# Editing a minibinder against a Bacillaceae STAS domain-containing protein

The target is a STAS domain-containing protein from Bacillaceae: MLINFMNAGDVLNIAFTNDIHFESSHQLEEELFAYQGLDDYKWVVIDFSKVGFVDSTGISLLLKWIYPMSQHAKVELIHVSEPVQNIFKICKLDQFAQIHS

The starting binder is: MRPPKSIREMMAEILEIADSFGVPEEEIYHAFRRLRERLKGDEELLERYFYNLYRSFREIKGIFGDNPEFAKEVIEWFVEDAAR

In silico complex, binder last:
Amino acid sequence: MLINFMNAGDVLNIAFTNDIHFESSHQLEEELFAYQGLDDYKWVVIDFSKVGFVDSTGISLLLKWIYPMSQHAKVELIHVSEPVQNIFKICKLDQFAQIHS
Amino acid sequence: MRPPKSIREMMAEILEIADSFGVPEEEIYHAFRRLRERLKGDEELLERYFYNLYRSFREIKGIFGDNPEFAKEVIEWFVEDAAR
Repeated sequence: MLINFMNAGDVLNIAFTNDIHFESSHQLEEELFAYQGLDDYKWVVIDFSKVGFVDSTGISLLLKWIYPMSQHAKVELIHVSEPVQNIFKICKLDQFAQIHS
Repeated sequence: MRPPKSIREMMAEILEIADSFGVPEEEIYHAFRRLRERLKGDEELLERYFYNLYRSFREIKGIFGDNPEFAKEVIEWFVEDAAR
């Protein structure tokens, strides 16, 4: 499993278990879009503590997944390393999600 | 899964999107030349990369089309990443 989903009341907690990149993208896309009931949450927290590297394929998946979610929920990206946080800002993820170290 | 479009058709759309946001054509060609070199021994992998880049450019246009400065910055980073 590349992604863990865990709800705690009104908050959906999501954790990536490894880097988000081209090599894992097929399985990541399957897991990201298989979760049912995502739209039921108004607050989503995504844990990047195990993510040390993201490439453009990974960013594309994150944009496709997070942007629609951000239209209906507060999205927080937590434990984001400085290098990954810099990439997220360049790619404008900070326009729809709060990014925390 | 095979892409619904040929590499030539996907390249044409990539160039059109890039041009619409002011990303120079030569940057796109340079990045694809580097990508082809990096993946030369694996044609199936190369086709997957093209498909992913094609989908990425369409996604960026969809999200950032009304803010072309953002779209340009994101596309340029994608091009730089592909050129690695």

All structures and outcomes here are computed predictions, and none comes from an assay.

## The edge around target K92 and Q95

The first design changes the binder's P to N at position 3, E to T at 59 and F to D at 70. P3 is a loop residue without steady target contact, E59 in helix 3 rests against target K64, and F70 in helix 4 lies against target K92 and Q95.

These edits are expected to raise affinity, and all three carry forward into the incumbent, the best design so far. D70 forms a salt bridge with target K92 and a hydrogen bond with Q95, while N3 and T59 behave like their predecessors. An acid plausibly suits this polar edge better than a ring, though its effect is not isolated.

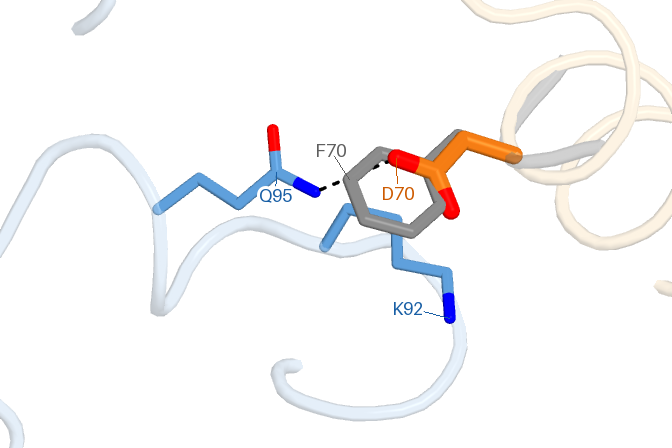
F to D at position 70 beside target K92 and Q95, with the old side chain gray, the new one orange and target residues blue. Here and below, any dashes link polar atoms that lie close in one sampled model; the text follows the consensus of the predictions, so the two can differ.

## The face around target S60

Next come S to N at position 56, T to I at 59 and F to E at 64. Binder S56 hydrogen-bonds to target S60, T59 touches target K64, and F64 sits among target L63, K92 and F96. The edits greatly weaken predicted binding. No reliable binding arrangement emerges, so I can only suggest that a charge is costly in F64's largely hydrophobic site.

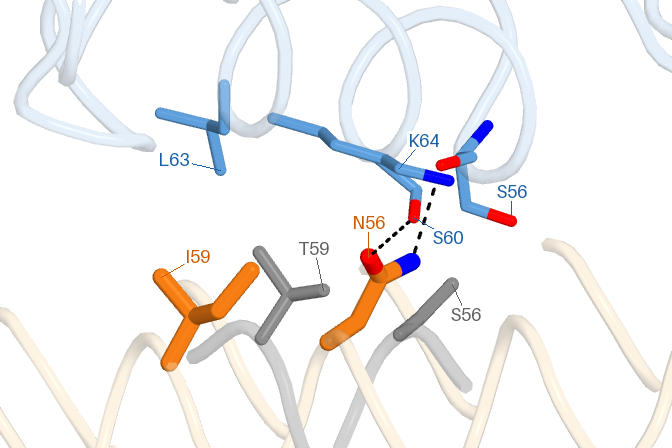
S to N at position 56 and T to I at 59, near target S60, L63 and K64.

Another design makes S to L at position 56, E to Q at 73 and F to L at 78. Binder S56 bonds to target S60, E73 pairs with target K92, and F78 covers target S56, I59 and S60. Computationally, it binds much less favorably than the incumbent. L56 touches target S60 without a hydrogen bond, Q73 trades the salt bridge for a hydrogen bond, and L78 no longer reaches target S60. The weakened polar pairings may be responsible.

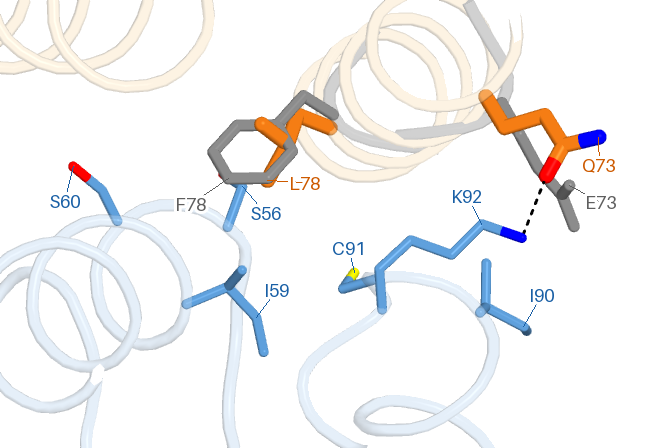
F to L at position 78 and E to Q at 73, with target S56, I59, S60 and K92.

## Helix 3 beside target F22 and E29

Now take R to K at position 48, N to F at 52 and R to K at 55. R48 leans on target F22, N52 grazes target F22, S25 and T57, and R55 pairs with target E29 near the like-charged K64. The set is expected to lower affinity. F52 gains packing against target S56, T57 and S60, but K48 disengages and K55 hardly reaches target E29. Lysine probably lacks the reach and broad, flat end that arginine uses here.

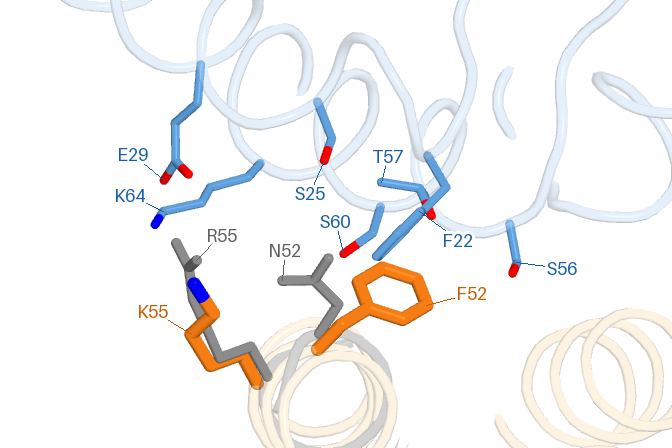
N to F at position 52 and R to K at 55, with target E29, S56, T57 and S60.

The next edits are Y to W at position 49, N to R at 52 and I to V at 63. Y49 contacts target F22, N52 makes only light contacts, and I63 meets target L63, Y67 and F96. Predicted binding is about unchanged, and the incumbent stays. W49 keeps target F22, R52 adds a hydrogen bond to target S25 and a salt bridge with E29, and V63 loses target L63. Gains and losses may cancel.

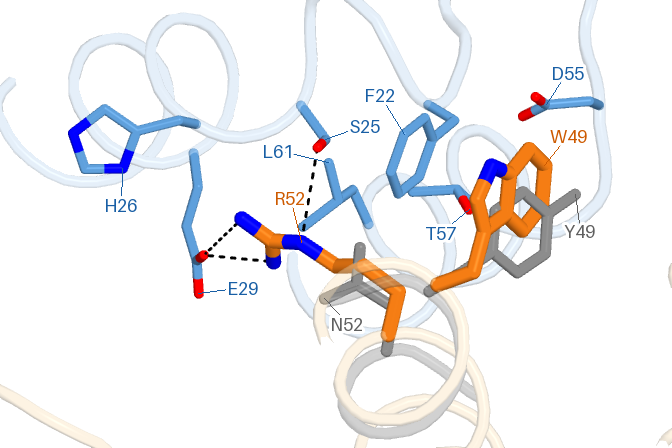
N to R at position 52 and Y to W at 49, with target F22, S25, E29 and T57.

## Around target S56, C91 and K92

This design combines N to L at position 52, E to Y at 73 and D to L at 81. N52 skims the target, E73 pairs with target K92, and D81 hydrogen-bonds to both backbone and side chain of target S56. Computationally, it binds far worse than the incumbent. The complex is too uncertain to read, but neither replacement for the acids could reproduce their interactions.

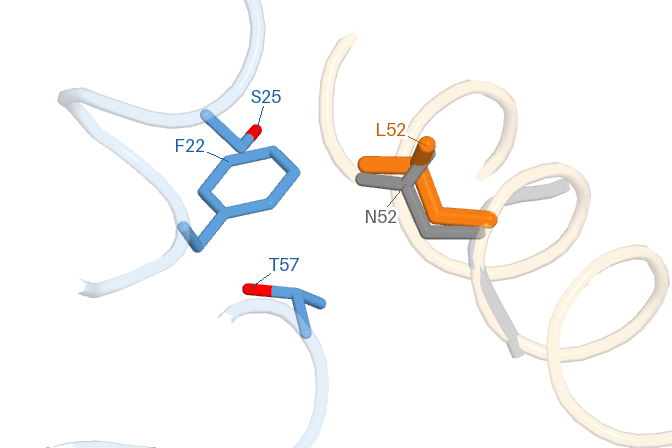
N to L at position 52, near target F22, S25 and T57.

Then come E to D at position 73, V to E at 74 and R to Y at 84. E73 pairs with target K92, V74 nestles against target C91 and K92, and the terminal R84 brushes target F53 and D55. Affinity is expected to fall sharply. E74 still touches target C91, but both salt bridges to K92 disappear, F64 leaves target L63, and Y84 has no steady partner. An acid in valine's snug site may unsettle the whole patch.

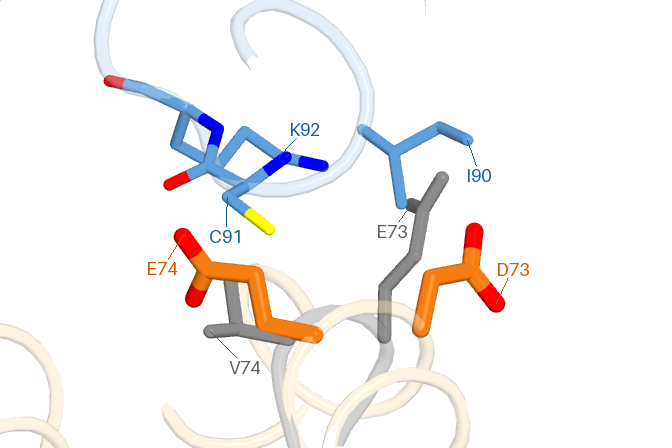
V to E at position 74 and E to D at 73, with target I90, C91 and K92.

Consider L to R at position 45, F to Y at 64 and V to A at 74. L45 touches target F22, F64 meets target L63, K92 and F96, and V74 meets target C91 and K92. The edits strongly weaken modelled binding. R45 gains a salt bridge with target E23, and Y64 bonds to the target backbone at C91 and K92. However, Y64 loses target L63, I63 loses target F96, and A74 makes only faint contact. The polar gains apparently cannot repay the lost packing.

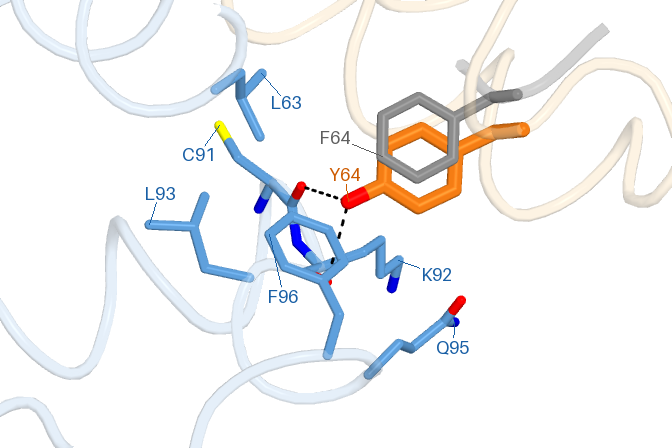
F to Y at position 64, among target L63, C91, K92 and F96.

Another design has R to Y at position 55, V to P at 74 and R to K at 84. R55 pairs with target E29, V74 contacts target C91 and K92, and R84 grazes target F53 and D55. Its computed binding is much poorer than the incumbent's. Y55 lies against target K64 with no salt bridge, and K84 disengages. P74 keeps valine's neighbors, yet D70 loses target K92 and F64 loses target L63. Proline lacks a backbone NH and may distort helix 4.

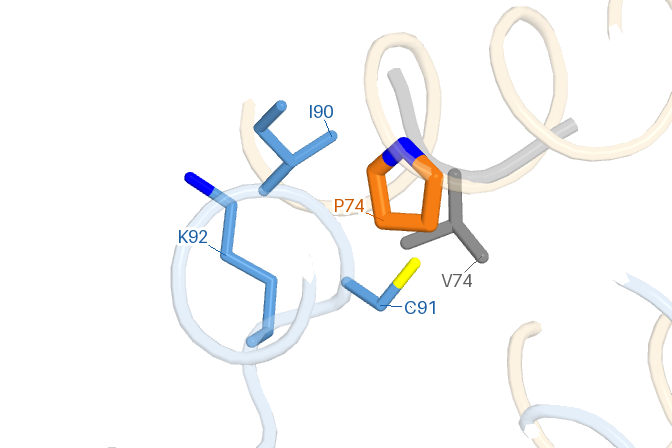
V to P at position 74, beside target I90, C91 and K92.

Next are S to A at position 56, D to A at 70 and E to Y at 73. The serine bonds to target S60, both acids pair with target K92, and D70 also bonds to target Q95. These edits are expected to lower affinity greatly. The alanines scarcely reach the target, Y73 rests against target I90 and K92, and binder I63, F64 and W77 each lose contact with a neighbor. Removing the polar links probably loosens the wider fit.

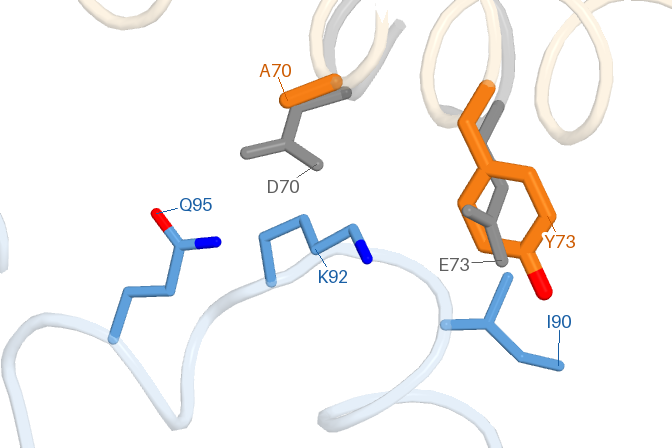
D to A at position 70 and E to Y at 73, with target I90, K92 and Q95.

Now take F to I at position 64, E to D at 73 and V to I at 74. All three original residues touch target K92, with F64 also reaching target L63 and F96, and V74 target C91. The edits severely weaken predicted binding. D73 and I74 retain their predecessors' partners, whereas I64 keeps only target F96. That points toward the missing ring, although subtler misfit at 73 or 74 remains possible.

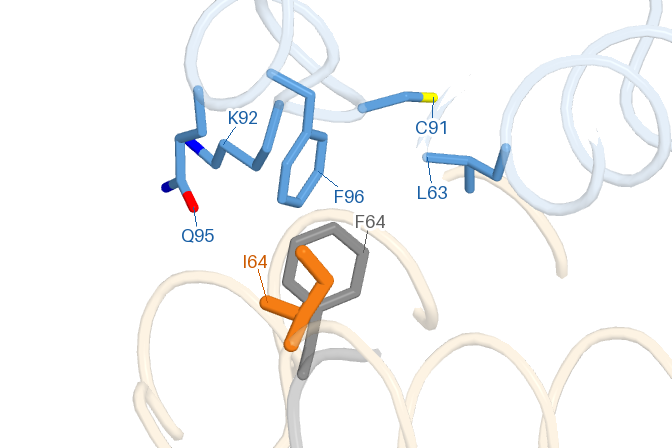
F to I at position 64, with target L63, K92 and F96.

## The patch at target D55 and S56

This design makes D to N at position 70, F to L at 78 and D to E at 81. D70 engages target K92 and Q95, F78 covers target S56, I59 and S60, and D81 bonds to target S56. Computationally, it binds less favorably than the incumbent. E81 preserves the hydrogen bonds, L78 loses target S60, and N70 touches target K92 with neither salt bridge nor Q95 bond. The lost charge at 70 is a plausible cause.

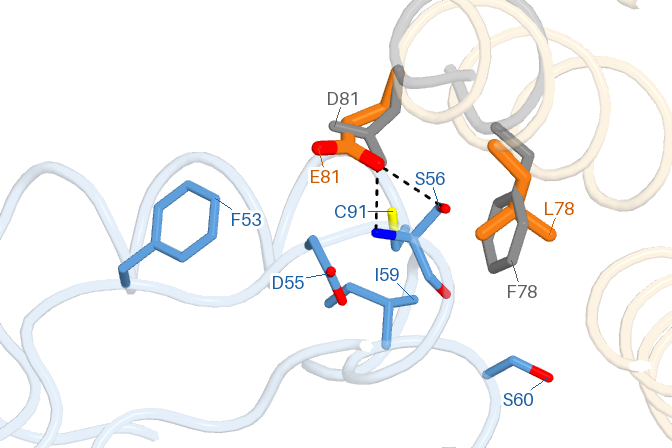
D to E at position 81 and F to L at 78, with target D55, S56, I59 and S60.

Then come Y to I at position 49, E to S at 73 and D to N at 81, where the old residues engage target F22, K92 and S56 respectively. Affinity is expected to drop. I49 keeps its contact, but S73 loses the salt bridge, N81 retains only a backbone hydrogen bond with target S56, and W77 slips off target D55. Neutralizing the acids likely accounts for the cost.

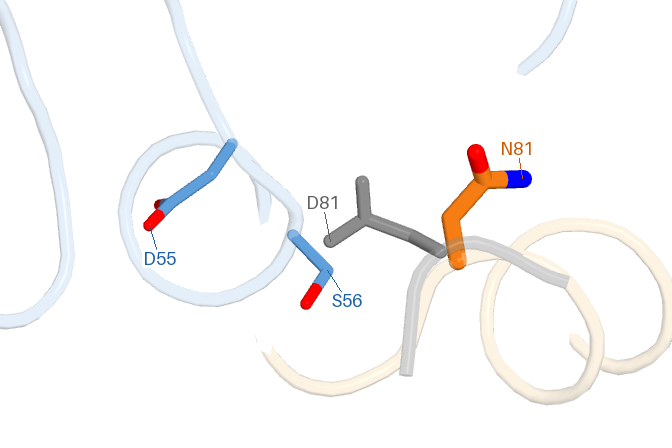
D to N at position 81, beside target D55 and S56.

The next edits are N to A at position 52, S to A at 56 and D to G at 81. N52 brushes target F22, S25 and T57, binder S56 bonds to target S60, and D81 bonds to target S56. Together they greatly weaken predicted binding. The alanines make glancing contacts, G81 makes no steady one, and W77 again loses target D55. The missing hydrogen bonds are the likely problem, and glycine may also fray the helix.

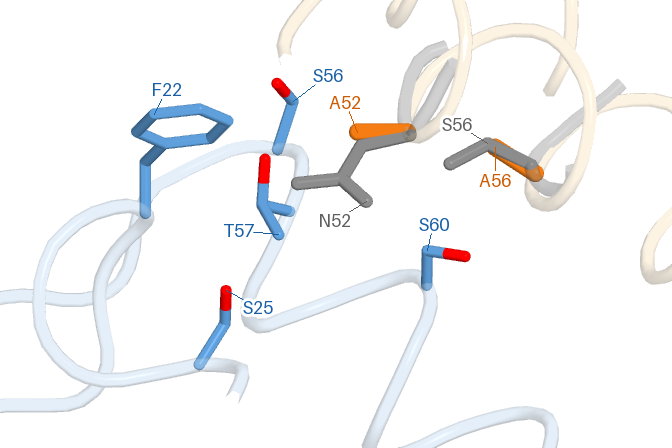
N to A at position 52 and S to A at 56, with target F22, T57 and S60.

Another design combines L to A at position 39, F to I at 78 and A to V at 82. L39 in helix 2 and A82 in helix 4 have no steady target contact, while F78 covers target S56, I59 and S60.

Computationally, it binds more favorably than the incumbent and replaces it, with all three edits kept. I78 contacts only target S56, which V82 also brushes. Elsewhere, N52 gains packing and a hydrogen bond with target T57, while L45 eases off target F22. The helices may seat differently, but the contacts do not clearly explain the gain.

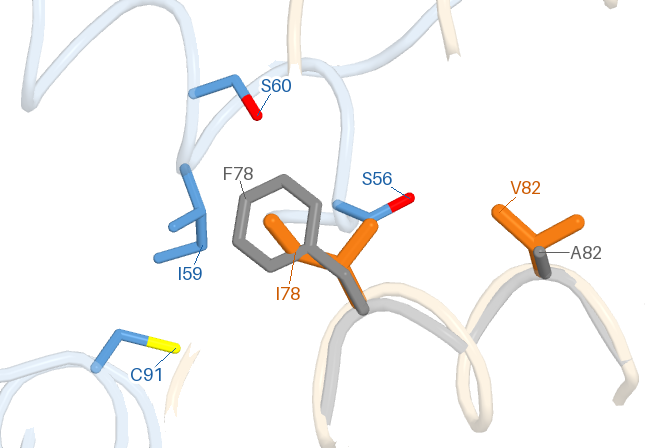
F to I at position 78 and A to V at 82, with target S56, I59 and S60.

## The patch at target L63, Y67 and F96

On that background come R to Y at position 48, I to L at 63 and V to D at 74. R48 touches target F22, I63 meets target L63, Y67 and F96, and V74 meets target C91 and K92. These edits are expected to lower affinity sharply. No dependable placement of the binder results. I suspect the acid at 74, as with glutamate earlier, but cannot separate the edits.

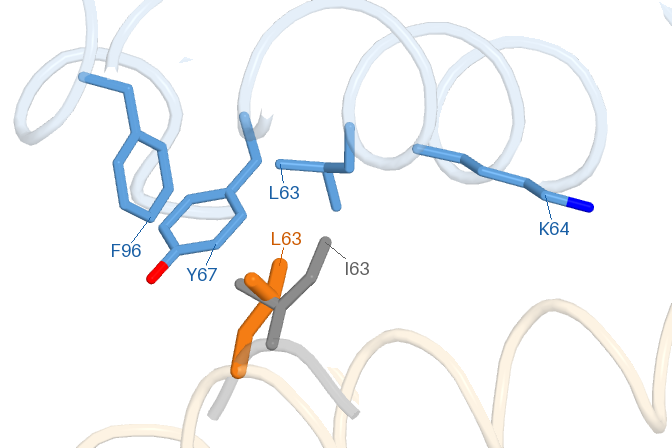
I to L at position 63, near target L63, Y67 and F96.

Now consider L to K at position 45, I to T at 63 and D to N at 81. L45 grazes target F22, I63 meets target L63, Y67 and F96, and D81 touches target D55 and bonds to target S56. The edits strongly weaken modelled binding. K45 disengages, T63 loses target L63, and N81 loses the hydrogen bonds, although T59 now reaches target L63 and I78 target I59. Valine at 63 loses the same contact in a roughly neutral design, so position 81 or threonine's polarity seems the likelier cause.

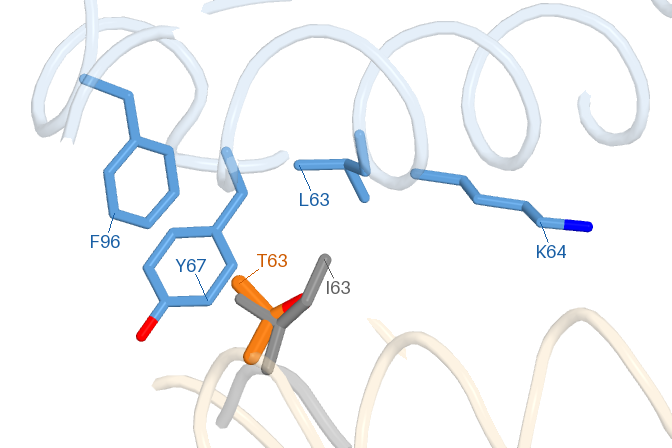
I to T at position 63, near target L63, Y67 and F96.

## The whole interface

The best design, predicted to bind better than the start, carries N3, A39, T59, D70, I78 and V82: MRNPKSIREMMAEILEIADSFGVPEEEIYHAFRRLRERAKGDEELLERYFYNLYRSFRTIKGIFGDNPEDAKEVIEWIVEDVAR

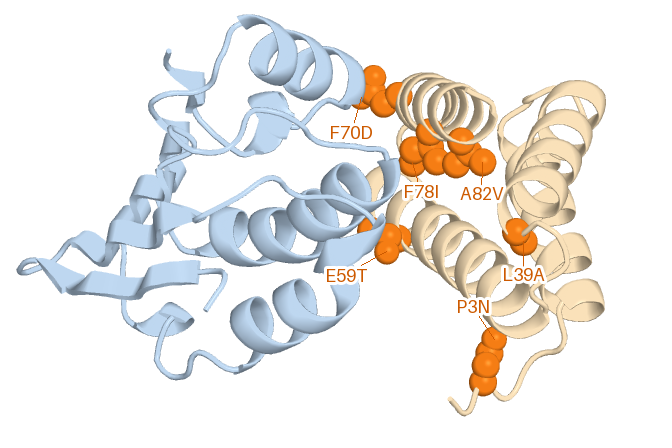
The final complex, with the target pale blue, the binder pale orange and side chains that differ from the start as orange spheres.

Because edits come in groups, each position's preference is an inference. The predictions favor a hydrophobic center on the binder, with phenylalanine at 64, valine at 74 and a branched nonpolar residue at 63, facing target L63, Y67, C91 and F96. Binder W77 lies broadly across target I59, I87, I90 and C91, though no edit tests it. Position 78 need not be aromatic, at least alongside A39 and V82.

Around that center, they favor acids at 70 and 73 for target K92, aspartate at 81 for target S56, serine at 56 for target S60, and arginines at 48 and 55 for target F22 and E29 respectively. Positions 49 and 52 look more accommodating. They argue against putting charge at 64 or 74, putting proline in helix 4, neutralizing the interface acids, or giving up central packing for extra polar contacts.